User: A leucine on a helix of my target, a phage tail assembly protein from Pseudomonadota, lies amid the side chains of a designed nanobody. What surrounds it?

Target: MTDKTPIAAAVSDALDPNTVTLDYPIQRGDQVINTVKLRKPNAGELRGIKLVDLLQMDVSAVAALLPRITEPTLTAADVNRLDPADLVAIGTLTAGFFLPKAQREFLTA

Starting nanobody: QVQLVESGGGLVQAGGSLRLSCAASGYTSSIINMGWFRQAPGKEREGVAAMNWGSGSTLYADSVKGRFTISRDKGKNTVYLQMDSLKPEDTATYYCAAKVPSGRYSYTEQWGQGTQVTVSS

A model of the two together, with the target as the first chain:
């Protein structure tokens, strides 16, 4: 099996709380995506997307949002091919962007 | 919560080798990633090597590729940094760090206290 070149990532990204390490990396030609950084969307980036659908991890809503907020940029096709475990990890972090900080910590119980 | 304890640092001559260990305790089943970082006096802390705890995938800084190897012992919840062909530039305090959950929707970092590595000419 030929080793694929990872898309460049800094070692510091491994600790970044807004980065998801994929259990099943995305193959993209000669490149492999092992980690995906998410940033908090602004209001414009949520246009056309119902927030309740993101909170419920609706695949269509997640697939519409992630190309707008991921690094490296995931296409809708990439999102639709994610392993379900990775989709849950990404969706969970995404849902956290819409909860107040105190509420997120309170829900750890 | 996870506690991290580094060991294995010391004084070594250029060209020599050291093996650092980082033992994790507490809720170690929650660890997402572990890594090694270093900071020399007056310089920014920089990442050295990291490992995804689930997949085993590794990342290295360009300055250490081919000389340093990150590995783990699953049974001991321990990550290692094998440092070969050491240079004076590698002199720094080396820190172990882990990415862990902070509640259901977020993550945080846990850091060890650091271990000194000094490479002399």
């Amino acid at each position: 099996m030929t080793d694929k070149t990872p898309i460049a990532a800094a070692v510091s990204d491994a600790l970044d709380p807004n980065t998801v390490t994929l259990d099943y990396p995305i193959q993209r030609g000669d490149q492999v995506i092992n980690t995906v950084k998410l940033r908090k969307p602004n209001a414009g980036e949520l246009r056309g997307i119902k927030l309740v659908d993101l909170l419920q991890m609706d695949v269509s809503a997640v697939a519409a949002l992630l190309p707008r907020i991921t690094e490296p940029t995931l296409t809708a096709a990439d999102v639709n091919r994610l392993d379900p475990a990775d989709l849950v990890a990404i969706g969970t972090l995404t849902a956290g962007f819409f909860l107040p900080k105190a509420q997120r910590e309170f829900l750890t119980a | 919560q996870v506690q991290l304890v580094e060991s294995g640092g010391g004084l070594v001559q250029a060209g020599g080798s050291l093996r650092l260990s980082c033992a994790a305790s507490g809720y170690t089943s929650s660890i997402i990633n572990m890594g090694w970082f270093r900071q020399a006096p007056g310089k920014e802390r920089e990442g050295v090597a990291a490992m995804n705890w689930g997949s085993g995938s590794t990342l290295y800084a360009d300055s250490v590729k081919g000389r340093f190897t990150i590995s783990r012992d699953k049974g001991k919840n321990t990550v290692y940094l094998q440092m070969d062909s050491l240079k004076p530039e590698d002199t720094a305090t080396y820190y172990c760090a882990a990415k862990v959950p902070s509640g259901r929707y977020s993550y945080t970092e846990q850091w060890g206290q650091g271990t000194q590595v000094t490479v002399s000419s």

Expert: That is target Leu15, touched by binder Phe37, Ala97, Lys99, Glu109 and Trp111, numbering each chain sequentially. In the binder's CDR3 loop, Tyr105 lies along the target helix bearing Gly96, and Tyr107 meets target Pro17 and Leu93. All structures and binding effects here are computed, and would need confirming by experiment.

User: Is mutating binder glycine 103 to aspartate and serine 106 to histidine deleterious to binding?

Expert: No, it is predicted to be advantageous. Both old residues only graze target Arg104. Asp103 rests against target Arg104 and Leu107, while His106 contacts Arg104 and hydrogen-bonds to the target's Gly96 backbone. An acid beside arginine and a new backbone bond plausibly outweigh the hydrogen bond lost between binder Asn33 and target Thr21. This becomes the reference, the best design so far, on which the next trial builds.

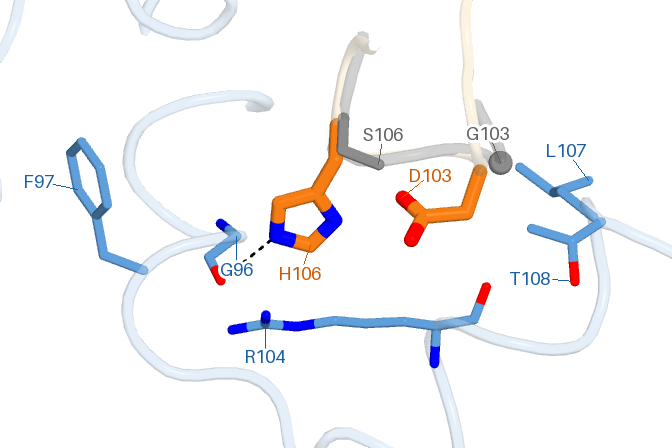
Glycine 103 to aspartate and serine 106 to histidine near target Gly96 and Arg104, with old side chains gray, new ones orange and target residues blue. The close-ups each come from a single predicted structure, whose polar contacts are dashed; only those that persist from model to model count as bonds in the text.

User: How does tyrosine 107 to tryptophan with glutamate 109 to leucine compare in affinity?

Expert: It is predicted to outperform the reference. Where tyrosine touches only target Pro17 in the reference, the larger tryptophan spans Pro17, Val20 and Leu93. Leu109 keeps the contact with target Leu15 but removes a charge beside it. Both probably suit this nonpolar surface, and both carry forward.

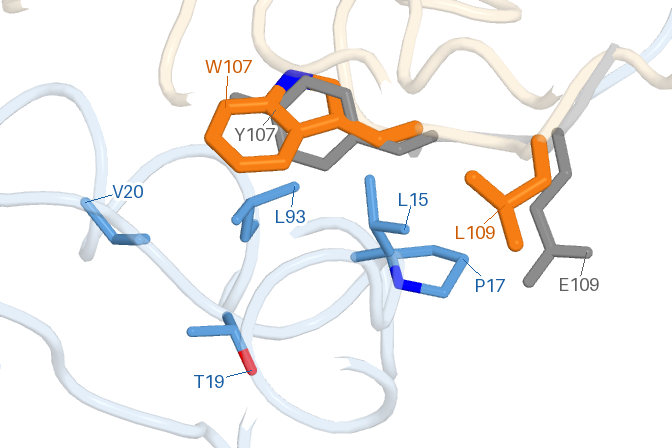
Tyrosine 107 to tryptophan and glutamate 109 to leucine, with target Leu15, Pro17, Val20 and Leu93.

User: Does asparagine 33 to histidine with serine 102 to leucine bind more tightly?

Expert: No, less tightly, by prediction. Position 33 still touches target Leu15, and position 102 still skims target Thr108, so these contacts explain little. Binder Trp107 loses target Leu93, which may contribute.

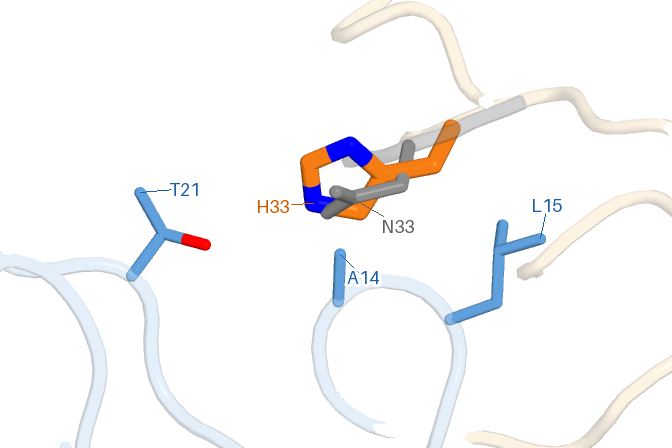
Asparagine 33 to histidine beside target Ala14, Leu15 and Thr21.

User: Is glycine 35 to tyrosine with tryptophan 107 to serine going to bind worse?

Expert: Yes, far worse in the prediction, which yields no reliable pose. Serine is probably too small to cover target Pro17, Val20 and Leu93, and tyrosine may crowd target Leu15, which the glycine only brushes.

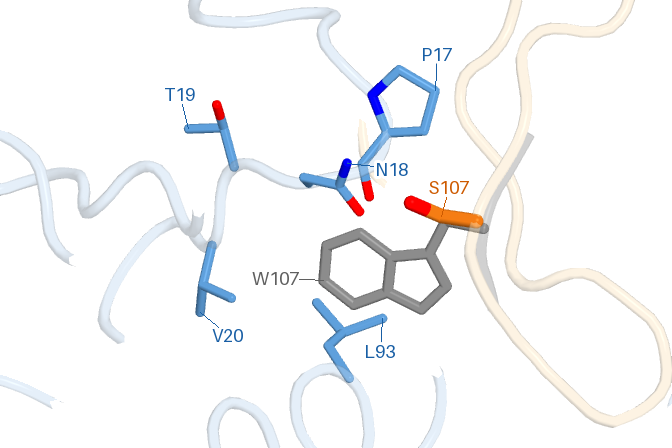
Tryptophan 107 to serine, overlaid on the earlier pose, near target Pro17, Val20 and Leu93.

User: Evaluate alanine 50 to phenylalanine with histidine 106 to arginine: better binder, worse, or equivalent?

Expert: A better binder, as modelled. In CDR2, Ala50 reaches only target Leu15, whereas phenylalanine also covers Val11 and Ala14, a nonpolar helix face. Arg106 trades histidine's bond to target Gly96 for hydrogen bonds to target Asn18 and the Leu93 backbone, and lies against Gly96, Phe97 and Arg104. Its length and multiple donors apparently let it bridge two stretches of the target. Both mutations enter the reference.

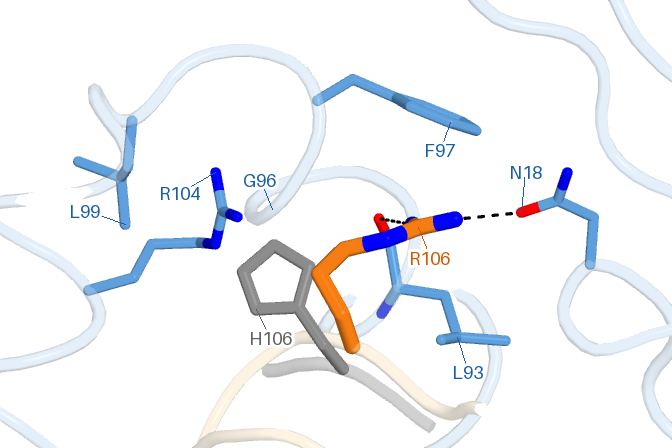
Histidine 106 to arginine among target Asn18, Leu93, Gly96 and Phe97.

User: How does asparagine 33 to tyrosine with arginine 106 to glutamine fare?

Expert: It is predicted to fare far worse, without a dependable placement. Glutamine is probably too short for arginine's bridge. Asn33 only skirts target Ala14 and Leu15, and the effect of a ring there cannot be separated.

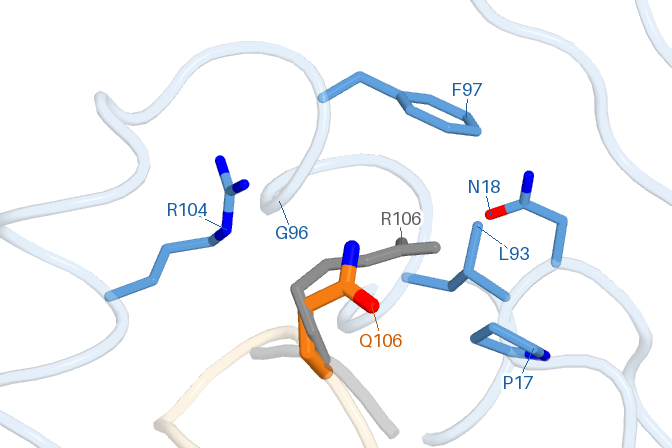
Arginine 106 to glutamine near target Pro17, Asn18 and Leu93.

User: Is phenylalanine 50 to valine with tyrosine 105 to lysine deleterious?

Expert: Yes, severely so in the prediction, and the pose is uncertain. Phe50 covers the helix around target Leu15, while Tyr105 spreads over target Thr92, Ala95, Gly96, Leu99, Arg104 and Leu107. Neither a small valine nor a flexible, charged lysine seems likely to replace a broad ring.

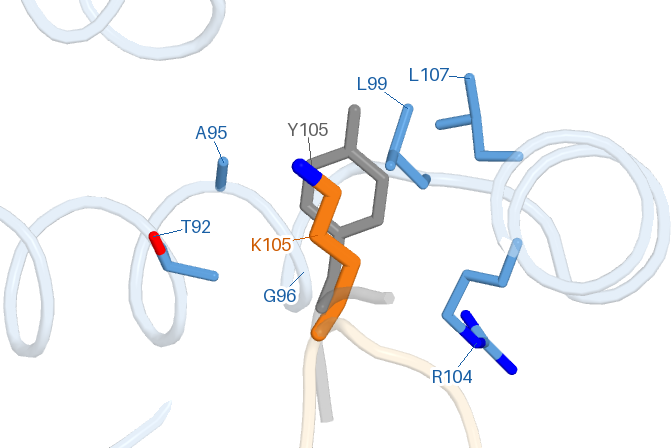
Tyrosine 105 to lysine by target Ala95, Gly96, Leu99 and Arg104.

User: How does arginine 106 to lysine with leucine 109 to threonine compare with the reference?

Expert: Its computed affinity falls far short. Lysine keeps the charge and still touches target Gly96 and Arg104, but loses Phe97 and arginine's hydrogen bonds, suggesting that charge alone cannot form the bridge. Thr109 bonds to the backbone of target Leu15 but gives up leucine's nonpolar contact with Leu15 and Pro17.

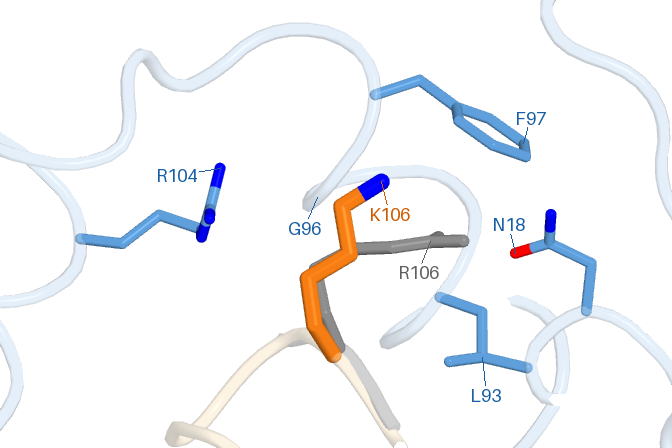
Arginine 106 to lysine with target Asn18, Gly96, Phe97 and Arg104.

User: Does phenylalanine 50 to alanine with arginine 106 to serine tighten binding?

Expert: No, expected binding is much weaker. Ala50 keeps target Leu15 but loses Val11 and Ala14, and Ser106 scarcely reaches target Leu93 and Arg104. Restoring these small starting residues probably leaves both patches underfilled.

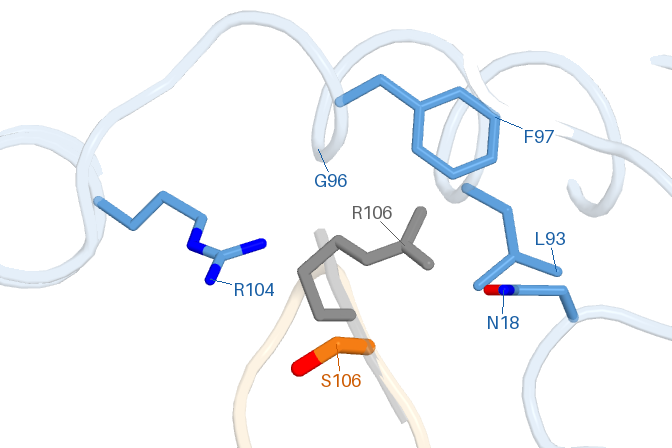
Arginine 106 to serine near target Asn18, Leu93 and Arg104.

User: Will aspartate 103 to valine with leucine 109 to glycine bind worse?

Expert: Yes, far worse as computed, with no trustworthy arrangement. In the reference, Asp103 forms a salt bridge with target Arg104, which valine cannot make. Glycine has no side chain to cover target Leu15 and Pro17. Either loss could matter.

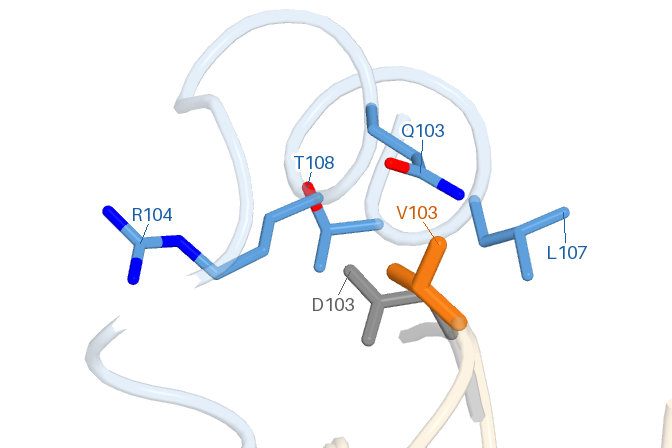
Aspartate 103 to valine beside target Arg104 and Thr108.

User: Evaluate leucine 59 to glycine with arginine 106 to glycine: better, worse, or equivalent?

Expert: A far worse predicted binder, whose position is unresolved. Leu59 only grazes target Ala10, Val11 and Ala14, so losing arginine's bridge is the likelier cause, although glycines could also loosen the binder's backbone.

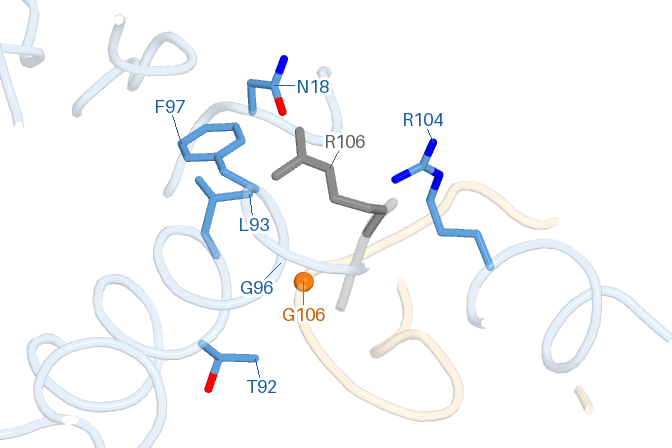
Arginine 106 to glycine among target Asn18, Leu93 and Phe97.

User: Briefly, how does aspartate 103 to serine with arginine 106 to glutamine fare?

Expert: It fares worse in the prediction. Ser103 loses the salt bridge to target Arg104, and Gln106 touches only that arginine, with no bonds to target Asn18 or Leu93. Binder Tyr105 also slips off Arg104. Polarity seems insufficient without the appropriate reach and charge.

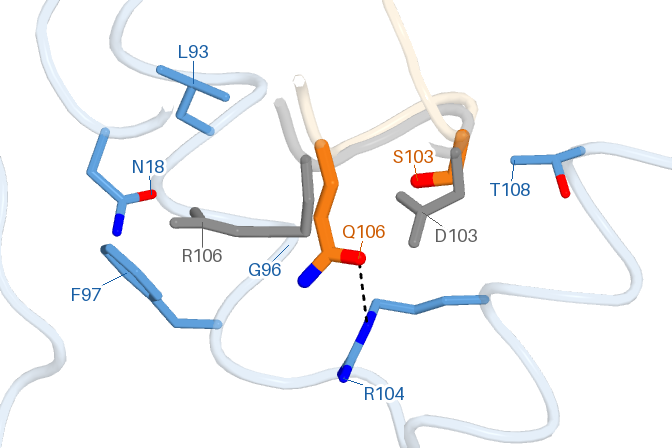
Aspartate 103 to serine and arginine 106 to glutamine, with target Asn18, Leu93 and Arg104.

User: Is tyrosine 105 to arginine with arginine 106 to aspartate deleterious?

Expert: Yes, it is modelled as highly deleterious, and no convincing pose emerges. Arg105 would replace a ring with a positive charge near target Arg104. Asp106 is short and cannot donate a hydrogen bond to the target's Leu93 backbone. Moving the arginine one place along apparently does not preserve its role.

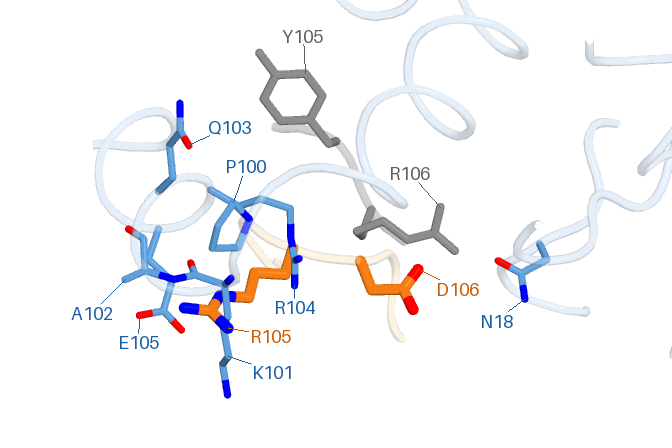
Tyrosine 105 to arginine and arginine 106 to aspartate, overlaid on the earlier pose, near target Asn18, Lys101 and Arg104.

User: Where does tryptophan 107 to aspartate with leucine 109 to glutamine stand in affinity?

Expert: Far below the reference, by prediction. Asp107 hardly meets target Pro17 and abandons Val20 and Leu93, likely a poor match of charge to nonpolar surface. Gln109 retains target Leu15 and bonds to its backbone, but loses Pro17. As with threonine there, the extra bond does not rescue the pair.

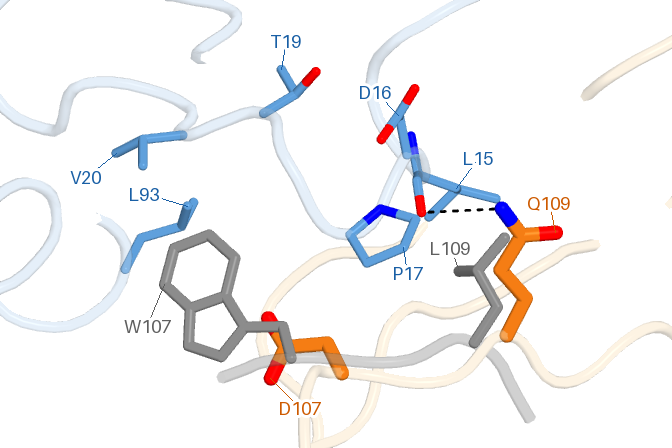
Tryptophan 107 to aspartate and leucine 109 to glutamine, by target Leu15, Pro17 and Val20.

User: Does aspartate 103 to glutamine with tryptophan 107 to tyrosine bind more tightly?

Expert: No, much less tightly, as modelled. Gln103 hydrogen-bonds to target Arg104 but lacks the charge for a salt bridge. Tyr107 keeps target Pro17 and Leu93 but misses Val20. Binder Arg106 also loses its bond to Leu93, so even conservative mutations may unsettle their neighbours.

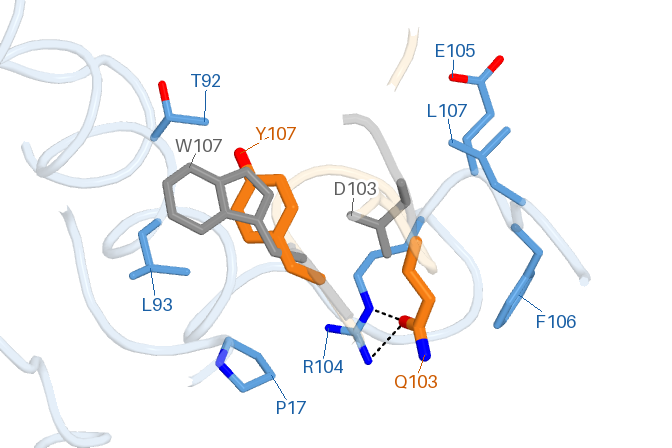
Aspartate 103 to glutamine and tryptophan 107 to tyrosine, near target Pro17, Leu93 and Arg104.

User: Is arginine 106 to glutamine with tryptophan 107 to methionine going to bind worse?

Expert: Yes, it is expected to be far worse. Gln106 retains only target Arg104, and Met107 only target Pro17, so neither holds target Leu93. Methionine is nonpolar but presumably lacks the breadth of tryptophan.

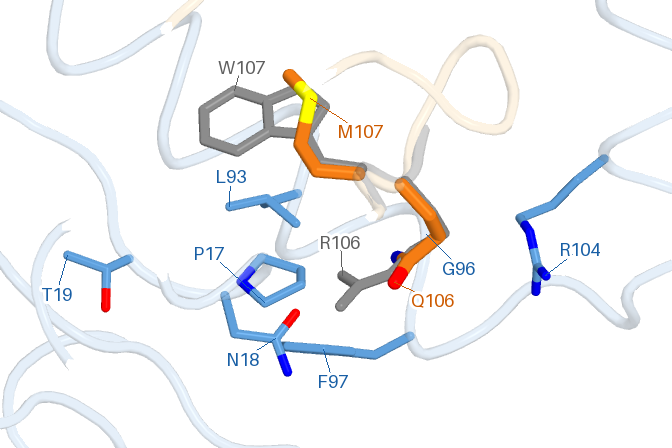
Arginine 106 to glutamine and tryptophan 107 to methionine, with target Pro17, Leu93 and Arg104.

User: Evaluate alanine 98 to valine with serine 102 to glutamate: better, worse, or equivalent?

Expert: A better predicted binder, though the contacts do not really explain it. Neither residue at 98 steadily touches the target, nor does Ser102, and Glu102 merely brushes target Lys101 and Arg104. Charge attraction or a steadier loop might contribute. Both mutations join the reference.

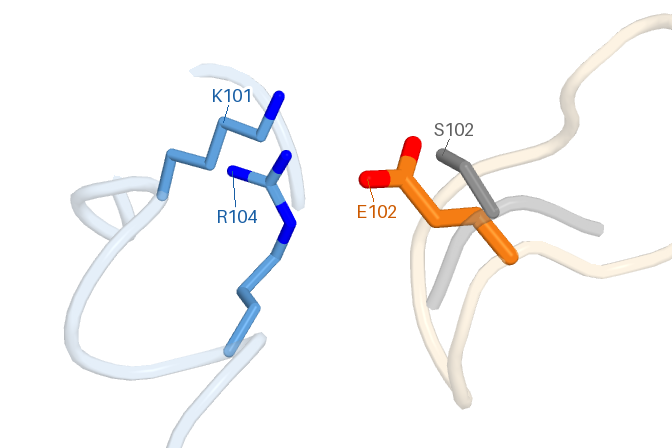
Serine 102 to glutamate near target Lys101 and Arg104.

User: How does tyrosine 105 to valine with tryptophan 107 to methionine fare against that reference?

Expert: Far worse, as computed. Val105 keeps target Gly96 and Arg104 and picks up Thr92, but loses Ala95 and Leu99. Met107 again holds target Pro17 without Val20 or Leu93. Side-chain size and shape seem to matter as well as hydrophobicity.

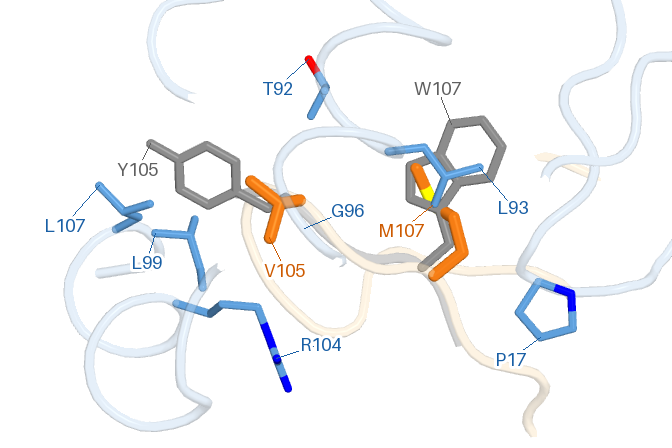
Tyrosine 105 to valine and tryptophan 107 to methionine, by target Pro17, Leu93, Gly96 and Leu99.

User: Is asparagine 33 to histidine with arginine 106 to glutamine deleterious?

Expert: Yes, strongly, in the prediction. Histidine, like asparagine, only skims target Ala14, Leu15 and Thr21. Gln106 again keeps just target Arg104, making the broken bridge a likely cause. Binder Trp107 also loses target Leu93, as in the earlier trial with His33.

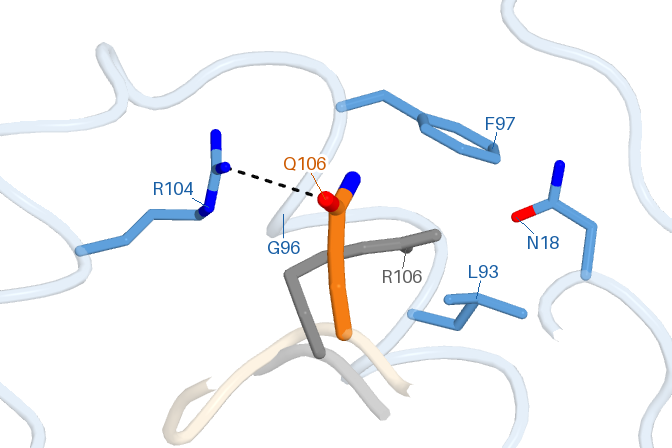
Arginine 106 to glutamine among target Asn18, Leu93, Phe97 and Arg104.

User: Which design is best overall?

Expert: The reference that gains Val98 and Glu102, while carrying Phe50, Asp103, Arg106, Trp107 and Leu109. It is predicted to bind far better than the start, with a confidently modelled interface.

Final nanobody: QVQLVESGGGLVQAGGSLRLSCAASGYTSSIINMGWFRQAPGKEREGVAFMNWGSGSTLYADSVKGRFTISRDKGKNTVYLQMDSLKPEDTATYYCAVKVPEDRYRWTLQWGQGTQVTVSS

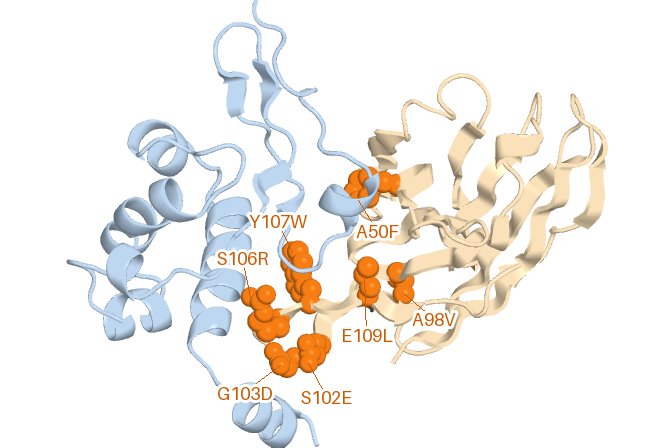
The whole complex, with the target pale blue, the binder pale orange and side chains that differ from the start as orange spheres.

User: What does this target want from a binder?

Expert: The predictions favor nonpolar cover around target Leu15, supplied by binder Phe37, Phe50 and Leu109, with binder Lys99 bonding to the backbone of target Ala14, Asp16 and Thr19. They favor broad rings in CDR3: Tyr105 over target Ala95, Gly96 and Leu99, and Trp107 across target Pro17, Val20 and Leu93. Between those rings, Arg106 links target Asn18 to the Leu93 backbone. Binder Asp103 pairs with target Arg104, and another acid at binder position 102 may help.

They disfavor shrinking those rings, replacing Arg106 even with lysine, neutralizing Asp103, or putting polar residues or glycine at 109. Because every trial pairs its mutations, each position's individual share remains an inference.